The target was a DUF7907 domain-containing protein from Hypoxylaceae.

Target sequence: MYAILTTALAFASAAVATPALKERQESKFRLQATGKLAAWALINAHADAGRNVIQIQRPSVYQSDVTYLDGTELYFDLGTTVPWGVQMPDVPAGDVGQVFSQPGQKSPGFELDAQNLLAFNSNIEGFWACPVNDTFELFYGLNASQDNLPSDECLQIQLQASTV

Starting minibinder: MKIPVFEPKGKDFDVADLGDDIRLLEVYKENGKWKVYVKEFTPEMKKKSLKEKLKVAKTAYEMAMNYSVKEVELKKEGDRELIVPR

Modelled complex:
Amino acid sequence: MYAILTTALAFASAAVATPALKERQESKFRLQATGKLAAWALINAHADAGRNVIQIQRPSVYQSDVTYLDGTELYFDLGTTVPWGVQMPDVPAGDVGQVFSQPGQKSPGFELDAQNLLAFNSNIEGFWACPVNDTFELFYGLNASQDNLPSDECLQIQLQASTV
Amino acid sequence: MKIPVFEPKGKDFDVADLGDDIRLLEVYKENGKWKVYVKEFTPEMKKKSLKEKLKVAKTAYEMAMNYSVKEVELKKEGDRELIVPR
């Protein structure tokens, strides 16, 4: 609560900029793939300075990383001082791009639907597991053209949240 | 400390400006291993204690590397300092 502001006046307004954070991150979950990769785990793999690719790995060997929503932003809790936000590619429908995580706030527009499927901009479709070397990595593209997928072996998936 | 945007400066070489604490952070991948250097602390941070420098270095390392470390040390290598995790 910030100091002594006389806020009695503004109906408006909206933006309540304030308080302390770091207290109420209670709704954590793990993401798993659906479809042909049902129950496969989403995990962060370090690809570059401050950037992970998101792998989709066999649940017999890997456990999904812990995830949470803060507003409409999706974060991985990797135990680091700064959480890692999910960065969606900025591509038009028909195109496809890779999903990364990076430190701090990234793409807005995430929510869970009534079945605990992850939606981006109100869409639960558009996620792809594409083979890269010996594993799958997460890509995104609504109505992706076959020619724009990074491999003809990409699998369309949804992302299911489950309790930690 | 500012959330970095890492910019590639070469193959397996990225840099970031972290605002108020570290003016230049350098990140290399060499022989399959990542190395993170403080190339330059800000003038204000240069005047602070080693304990304070280690705190900012730890956070910088974690943001470059994506995992938590318990603590770090700084090892002088030429004109820059390697962040060594424990």

The structures and binding effects described here, however plausible, were computed and not measured.

## Step 1: V27W+Y67H

The starting design served as the first incumbent. Its V27, on strand 3, rested against target A49, while its loop residue Y67 only grazed target T80. The bottom line on V27W+Y67H was far poorer predicted binding. No reliable bound structure emerged. Tryptophan may have been too large for the space beside A49, but the effects of the two swaps could not be separated.

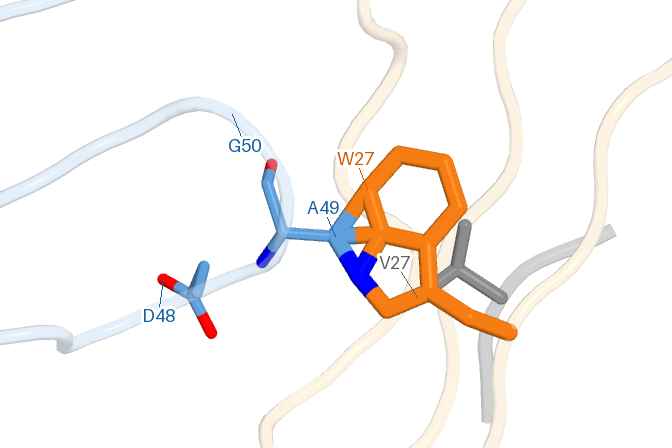
V27W near target D48, A49 and G50, with the old side chain in gray, the new one in orange and target residues in blue. In every panel, a dashed line is a polar contact in that particular model; the text goes by what most predictions agree on, which may be fewer bonds.

## Step 2: E62K

Binder E62, on helix 2, lay against target T80 and hydrogen-bonded to both the backbone and side chain of target T81. For the E62K variant, predicted affinity declined sharply. The binder could not be placed with confidence. A lysine side chain cannot accept hydrogen bonds as a carboxylate does, so the swap probably undid the attachment to T81.

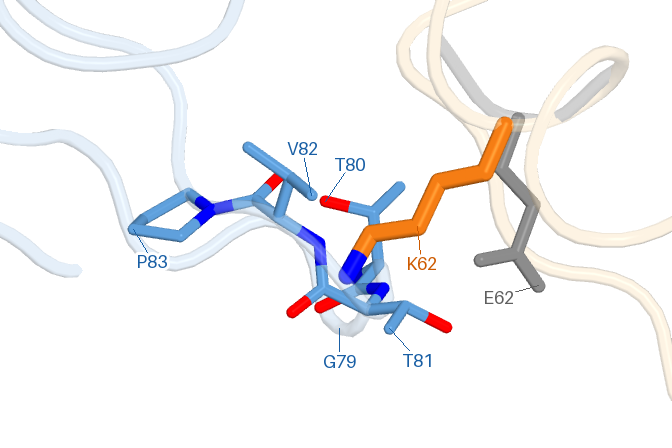
E62K laid onto the incumbent's pose, beside target residues G79 to P83.

## Step 3: I3H

The binder's loop residue I3 nestled against target V82, P103 and G104. With I3H, predicted binding weakened. The model gave no dependable view of the new contacts. This largely nonpolar patch presumably suited a branched hydrocarbon better than a polar imidazole ring.

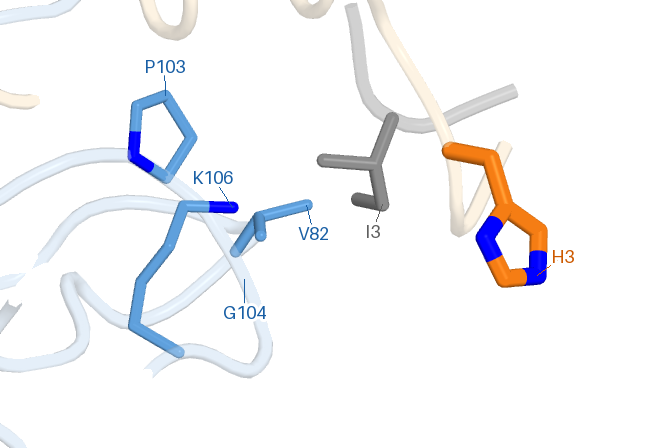
I3H superimposed on the incumbent's pose, with target V82, P103, G104 and K106.

## Step 4: N66W

Binder N66, in the loop after helix 2, touched target H46, N52 and W84 and hydrogen-bonded to N52. The verdict on N66W was much poorer predicted binding. The bound arrangement was left uncertain. A plausible cause was crowding, since an indole needs far more room than the amide it replaced.

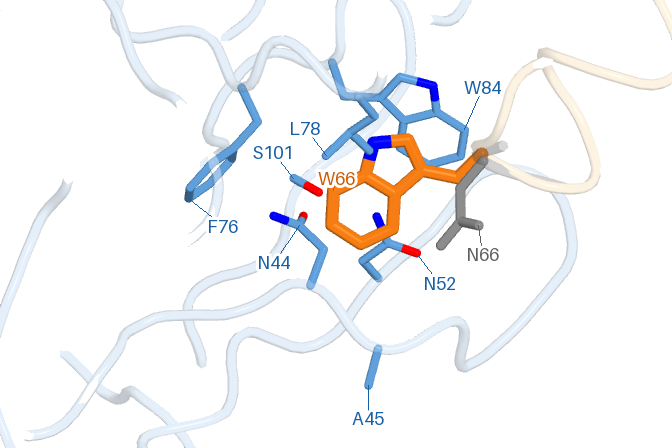
N66W laid onto the incumbent's pose, among target residues including N52, L78 and W84.

## Step 5: I3Y+A64N

Binder I3 contacted target V82, P103 and G104, while binder A64, on helix 2, hydrogen-bonded through its backbone to target H46 and the backbone of target G50. For the I3Y+A64N variant, computed affinity fell steeply. No trustworthy complex was obtained. Both swaps added bulk and polarity at points of contact, and either could have been responsible.

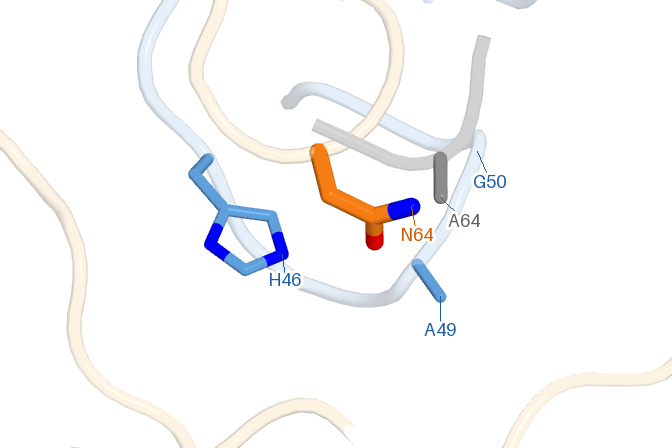
A64N with target H46, A49 and G50.

## Step 6: A64N

This step changed only binder A64, the backbone partner of target H46 and G50. With A64N alone, predicted binding weakened greatly. The pose was again unresolved. This swap was thus sufficient for a large loss without I3Y, although that did not show the tyrosine to be harmless. Backbone hydrogen bonds draw two chains close together, which probably left little space for more than a methyl group.

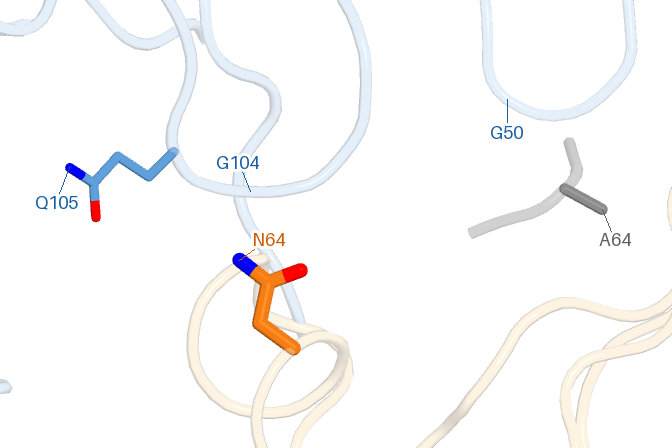
A64N overlaid on the incumbent's pose, with target G50, G104 and Q105.

## Step 7: A64Y

The same binder alanine, held close to target G50, was next exchanged for tyrosine. The result for A64Y was far poorer predicted binding. The model settled on no convincing placement. An amide and an aromatic ring had now fared alike, suggesting that size mattered more here than the particular chemistry.

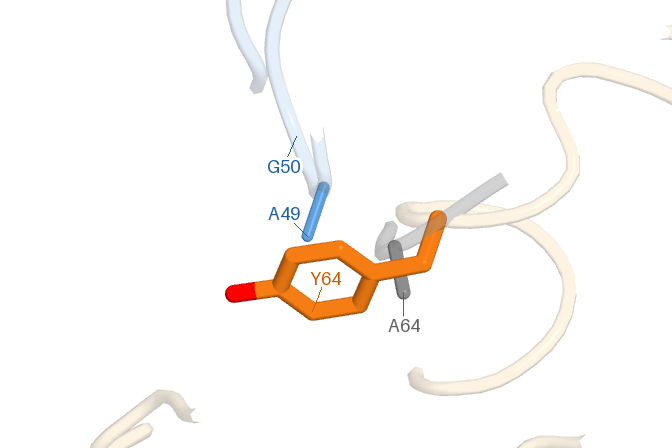
A64Y beside target A49 and G50.

## Step 8: W34R+M65H

Binder W34, on strand 4, lay against target H46 and D48 and hydrogen-bonded to H46. Binder M65, on helix 2, touched the same histidine. For W34R+M65H, modelled affinity dropped heavily. The new contacts could not be read reliably. Arginine might in principle have paired with D48, but removing two hydrophobic neighbours of H46 probably cost more than any such gain. The share of each swap remained unknown.

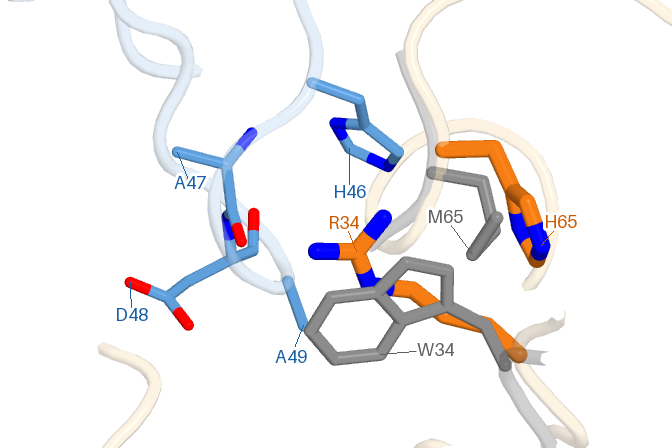
W34R+M65H with target H46, A47, D48 and A49.

## Step 9: P8Q

Binder P8, on strand 1, had no lasting contact with the target. With P8Q, predicted binding improved, and the variant became the incumbent. Glutamine made no lasting contact either, so the interface did not explain the gain. Proline lacks a backbone NH and often fits poorly in strands, and its replacement may have helped the binder's own fold.

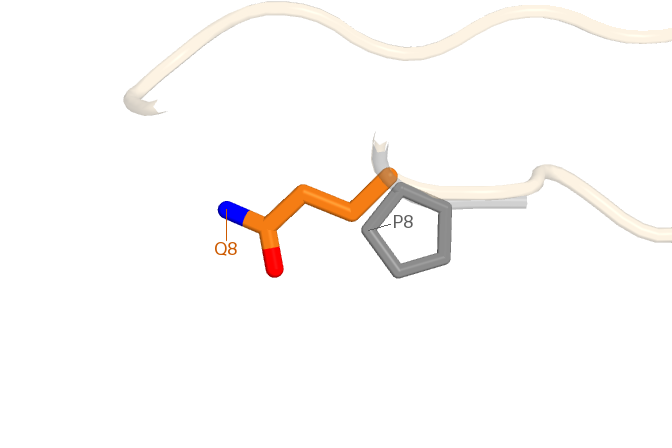
P8Q, with no target residue near enough to be drawn.

## Step 10: K58Q

Binder K58, on helix 2, only brushed target T81. The bottom line on K58Q was essentially unchanged predicted binding, and the swap was not kept. Glutamine had no persistent target contact. Binder T59 also lost its contact with T81, and binder S68 its hydrogen bond to the backbone of target G79, which suggested that these interactions were dispensable in this setting.

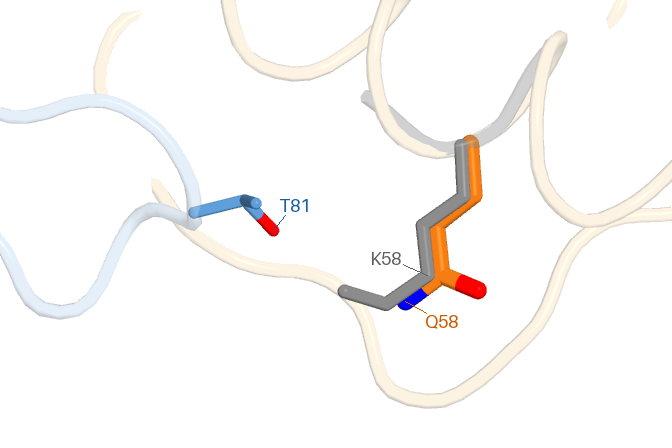
K58Q beside target T81.

## Step 11: D14E+Y67Q

Binder D14, on strand 2, touched target A49 and sat near the like charge of target D48. Binder Y67 skimmed target T80. For the D14E+Y67Q variant, predicted affinity declined. E14 kept the A49 contact and added a hydrogen bond to that residue's backbone, but still held a negative charge near D48. Q67 touched T80 as lightly as tyrosine had. The contacts did not account for the decline, which could have come from either swap.

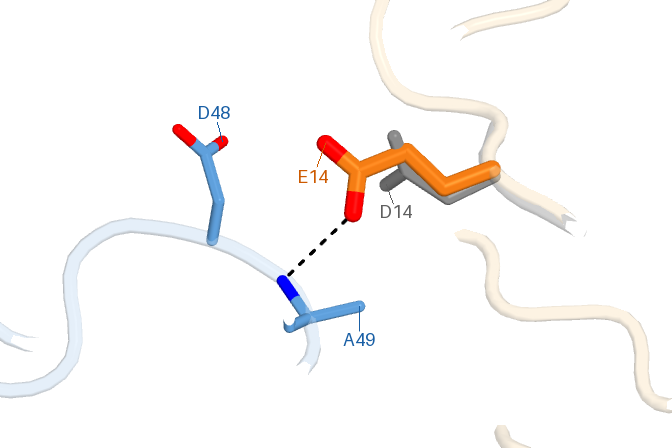
D14E with target D48 and A49.

## Step 12: S68N

The binder's loop residue S68 sat against target G79 and hydrogen-bonded to its backbone. With S68N, predicted binding weakened severely. Asparagine retained both interactions, so the contacts left the loss unexplained. The larger side chain may have strained the loop while reaching the same partner.

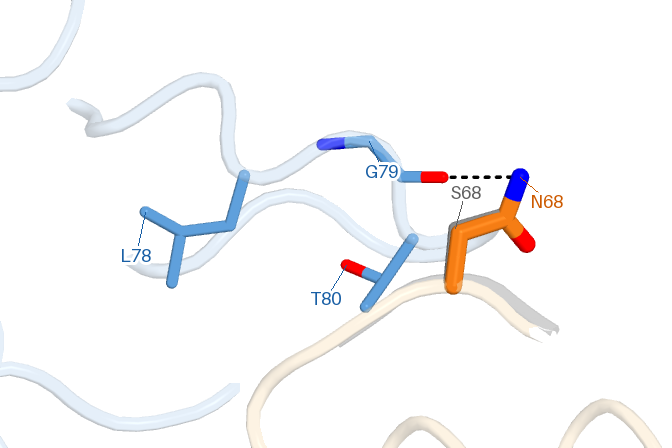
S68N next to target L78, G79 and T80.

## Step 13: D14G+W34F

Binder D14 bordered target D48 and A49, and binder W34 lay against target H46 and D48. The verdict on D14G+W34F was much poorer predicted binding. No well-defined complex resulted. Glycine removed a repelling charge, but it also left no side chain to meet A49 and may have loosened the strand. Phenylalanine offered H46 a smaller ring. Either swap, or both, could have caused the loss.

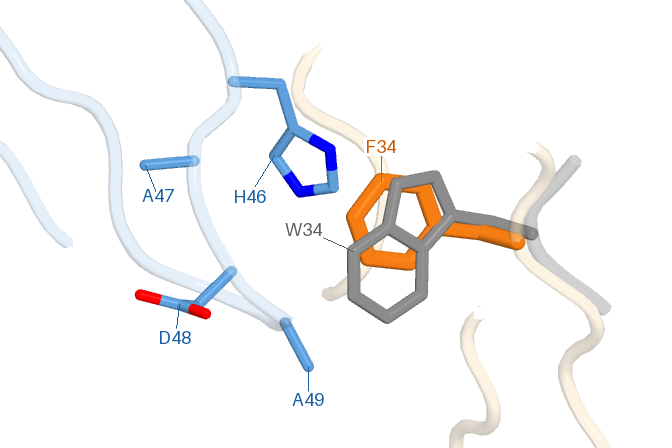
W34F with target H46, A47, D48 and A49.

## Step 14: M63G

Binder M63, on helix 2, pressed against target V82 and P103, a patch it shared with binder I3. For the M63G variant, computed affinity fell sharply. The binding geometry was uncertain. Glycine probably left the nonpolar patch partly uncovered, and its flexibility may also have destabilized the helix.

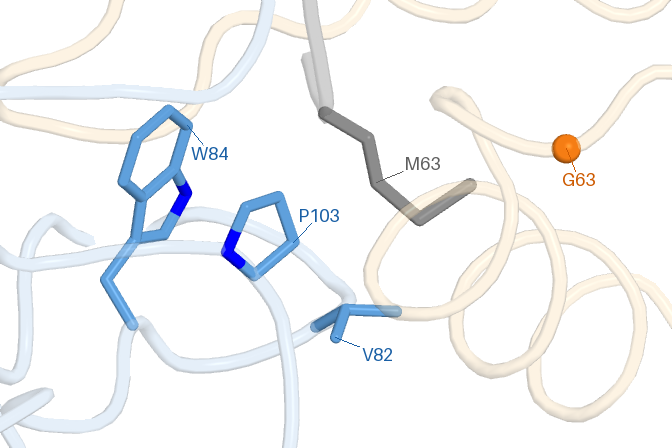
M63G laid onto the incumbent's pose, with target V82, W84 and P103.

## Step 15: D14W+R86K

Binder D14 still touched target A49 with its charge close to target D48, whereas R86, at the binder's C terminus, had no regular target partner. With D14W+R86K, predicted binding improved, and both swaps joined P8Q in the incumbent.

W14 lay against both D48 and A49. Elsewhere, binder K58 gained a hydrogen bond to target T81, and binder W34 lost its hydrogen bond to target H46. Exchanging a repelling charge for a broad, neutral surface was a plausible source of the gain, but neither swap was tested alone, so the credit belonged to the pair.

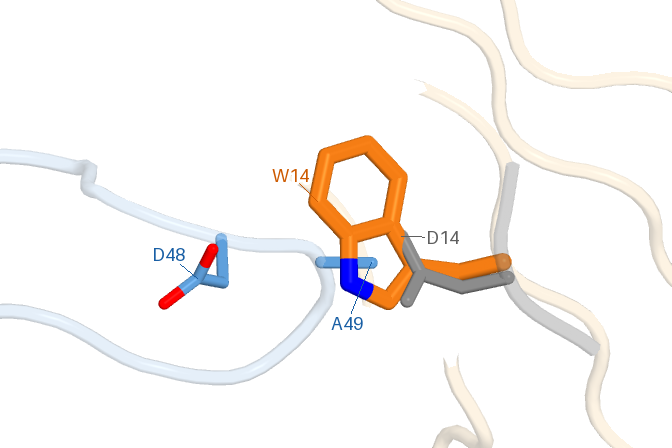
D14W with target D48 and A49.

## Step 16: M65T+N66W

Binder M65 leaned on target H46, and its neighbour N66 contacted target H46, N52 and W84. The result for M65T+N66W was poorer predicted binding. T65 scarcely reached H46. W66 kept the asparagine's neighbours and added target N44 and L78, but lacked the hydrogen bond to N52.

Binder W34 and S68 gained contacts with target A49 and T80, respectively, while binder T59 parted from target T81. These changes suggested that the binder had shifted to accommodate the indole, consistent with the crowding proposed in step 4, although the shorter side chain at 65 could also have contributed.

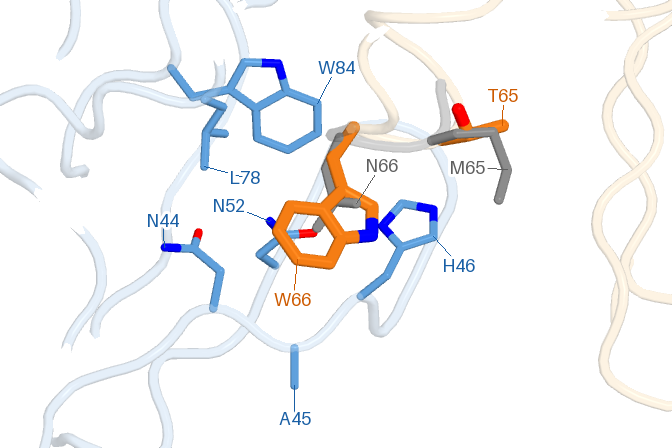
M65T+N66W among target N44, A45, H46, N52, L78 and W84.

## Step 17: N66G

Binder N66, hydrogen-bonded to target N52 and flanked by target H46 and W84, was replaced with glycine. For the N66G variant, predicted affinity improved greatly, and the swap was carried into the incumbent.

G66 hydrogen-bonded to N52 through its backbone. Binder M65 gained a backbone hydrogen bond to H46 as binder A64 lost its own, and the bond from binder K58 to target T81 disappeared. Glycine's small size and wide range of backbone angles probably let the main chain settle against the target, a reading that also fitted the losses in both variants with tryptophan here.

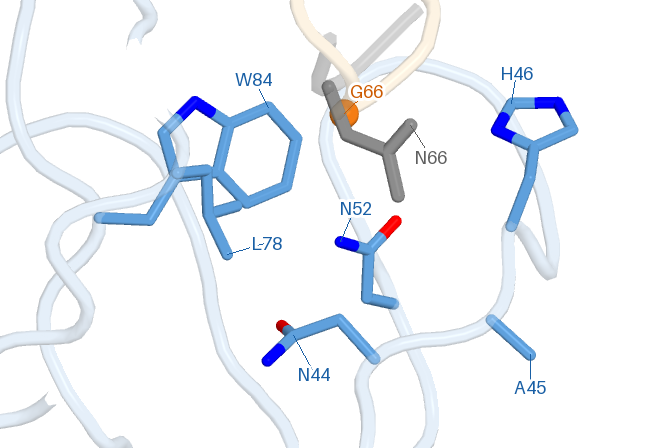
N66G among target N44, A45, H46, N52, L78 and W84.

## Step 18: E62M

Binder E62 still rested on target T80 and hydrogen-bonded to the backbone and side chain of target T81. With E62M, predicted binding weakened greatly, and the incumbent stood. Methionine preserved the T80 contact but made neither hydrogen bond. Since neutral methionine and positive lysine both brought large losses, the likeliest common cause was removal of the carboxylate that engaged T81.

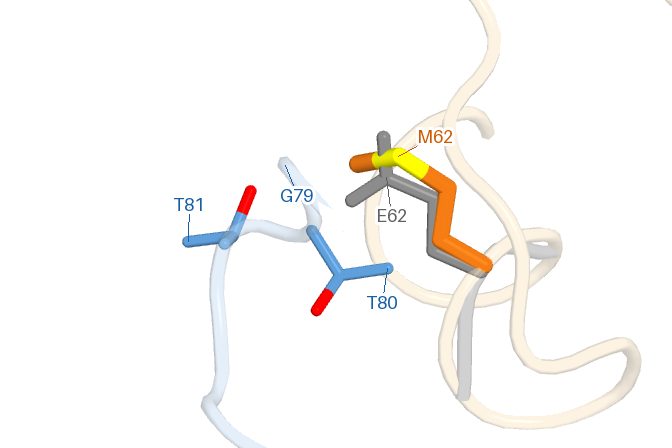
E62M beside target G79, T80 and T81.

## What the predictions favored

The best design was the incumbent from step 17. It carried P8Q+D14W+N66G+R86K, had a confidently modelled interface and was predicted to bind far better than the start.

Its sequence: MKIPVFEQKGKDFWVADLGDDIRLLEVYKENGKWKVYVKEFTPEMKKKSLKEKLKVAKTAYEMAMGYSVKEVELKKEGDRELIVPK

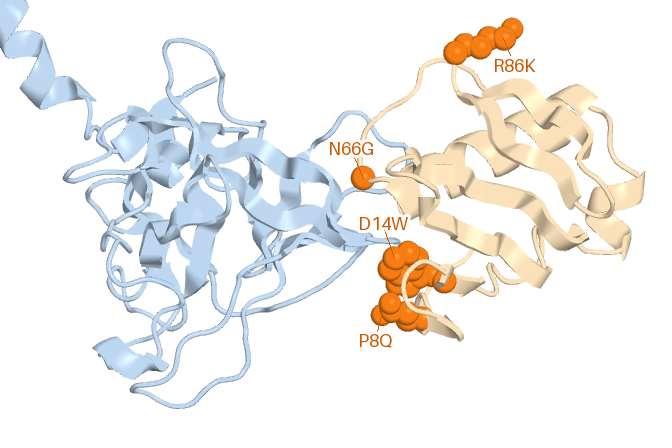
The whole final complex, with the target in pale blue, the binder in pale orange and the side chains that differ from the start as orange spheres.

Much of the modelled interface rested on binder helix 2 and the loop after it. The predictions favored glutamate at 62 to hydrogen-bond with target T81, and hydrophobic side chains at 63 and nearby position 3 to cover target V82 and P103. Where the binder's backbone met target H46, G50 and N52, they favored small residues, alanine at 64 and glycine at 66, on either side of M65. Serine was preferred to asparagine at binder position 68, and glutamine to proline at 8, away from the interface.

Around target H46, D48 and A49, the best design presented the uncharged, hydrophobic side chains of F6, W14, V27 and W34, though F6 was never varied and the others were changed only in paired swaps. The predictions argued against bulk at binder positions 64 and 66, loss of the carboxylate at 62, loss of nonpolar cover at 3 and 63 and, more tentatively, a negative charge beside target D48.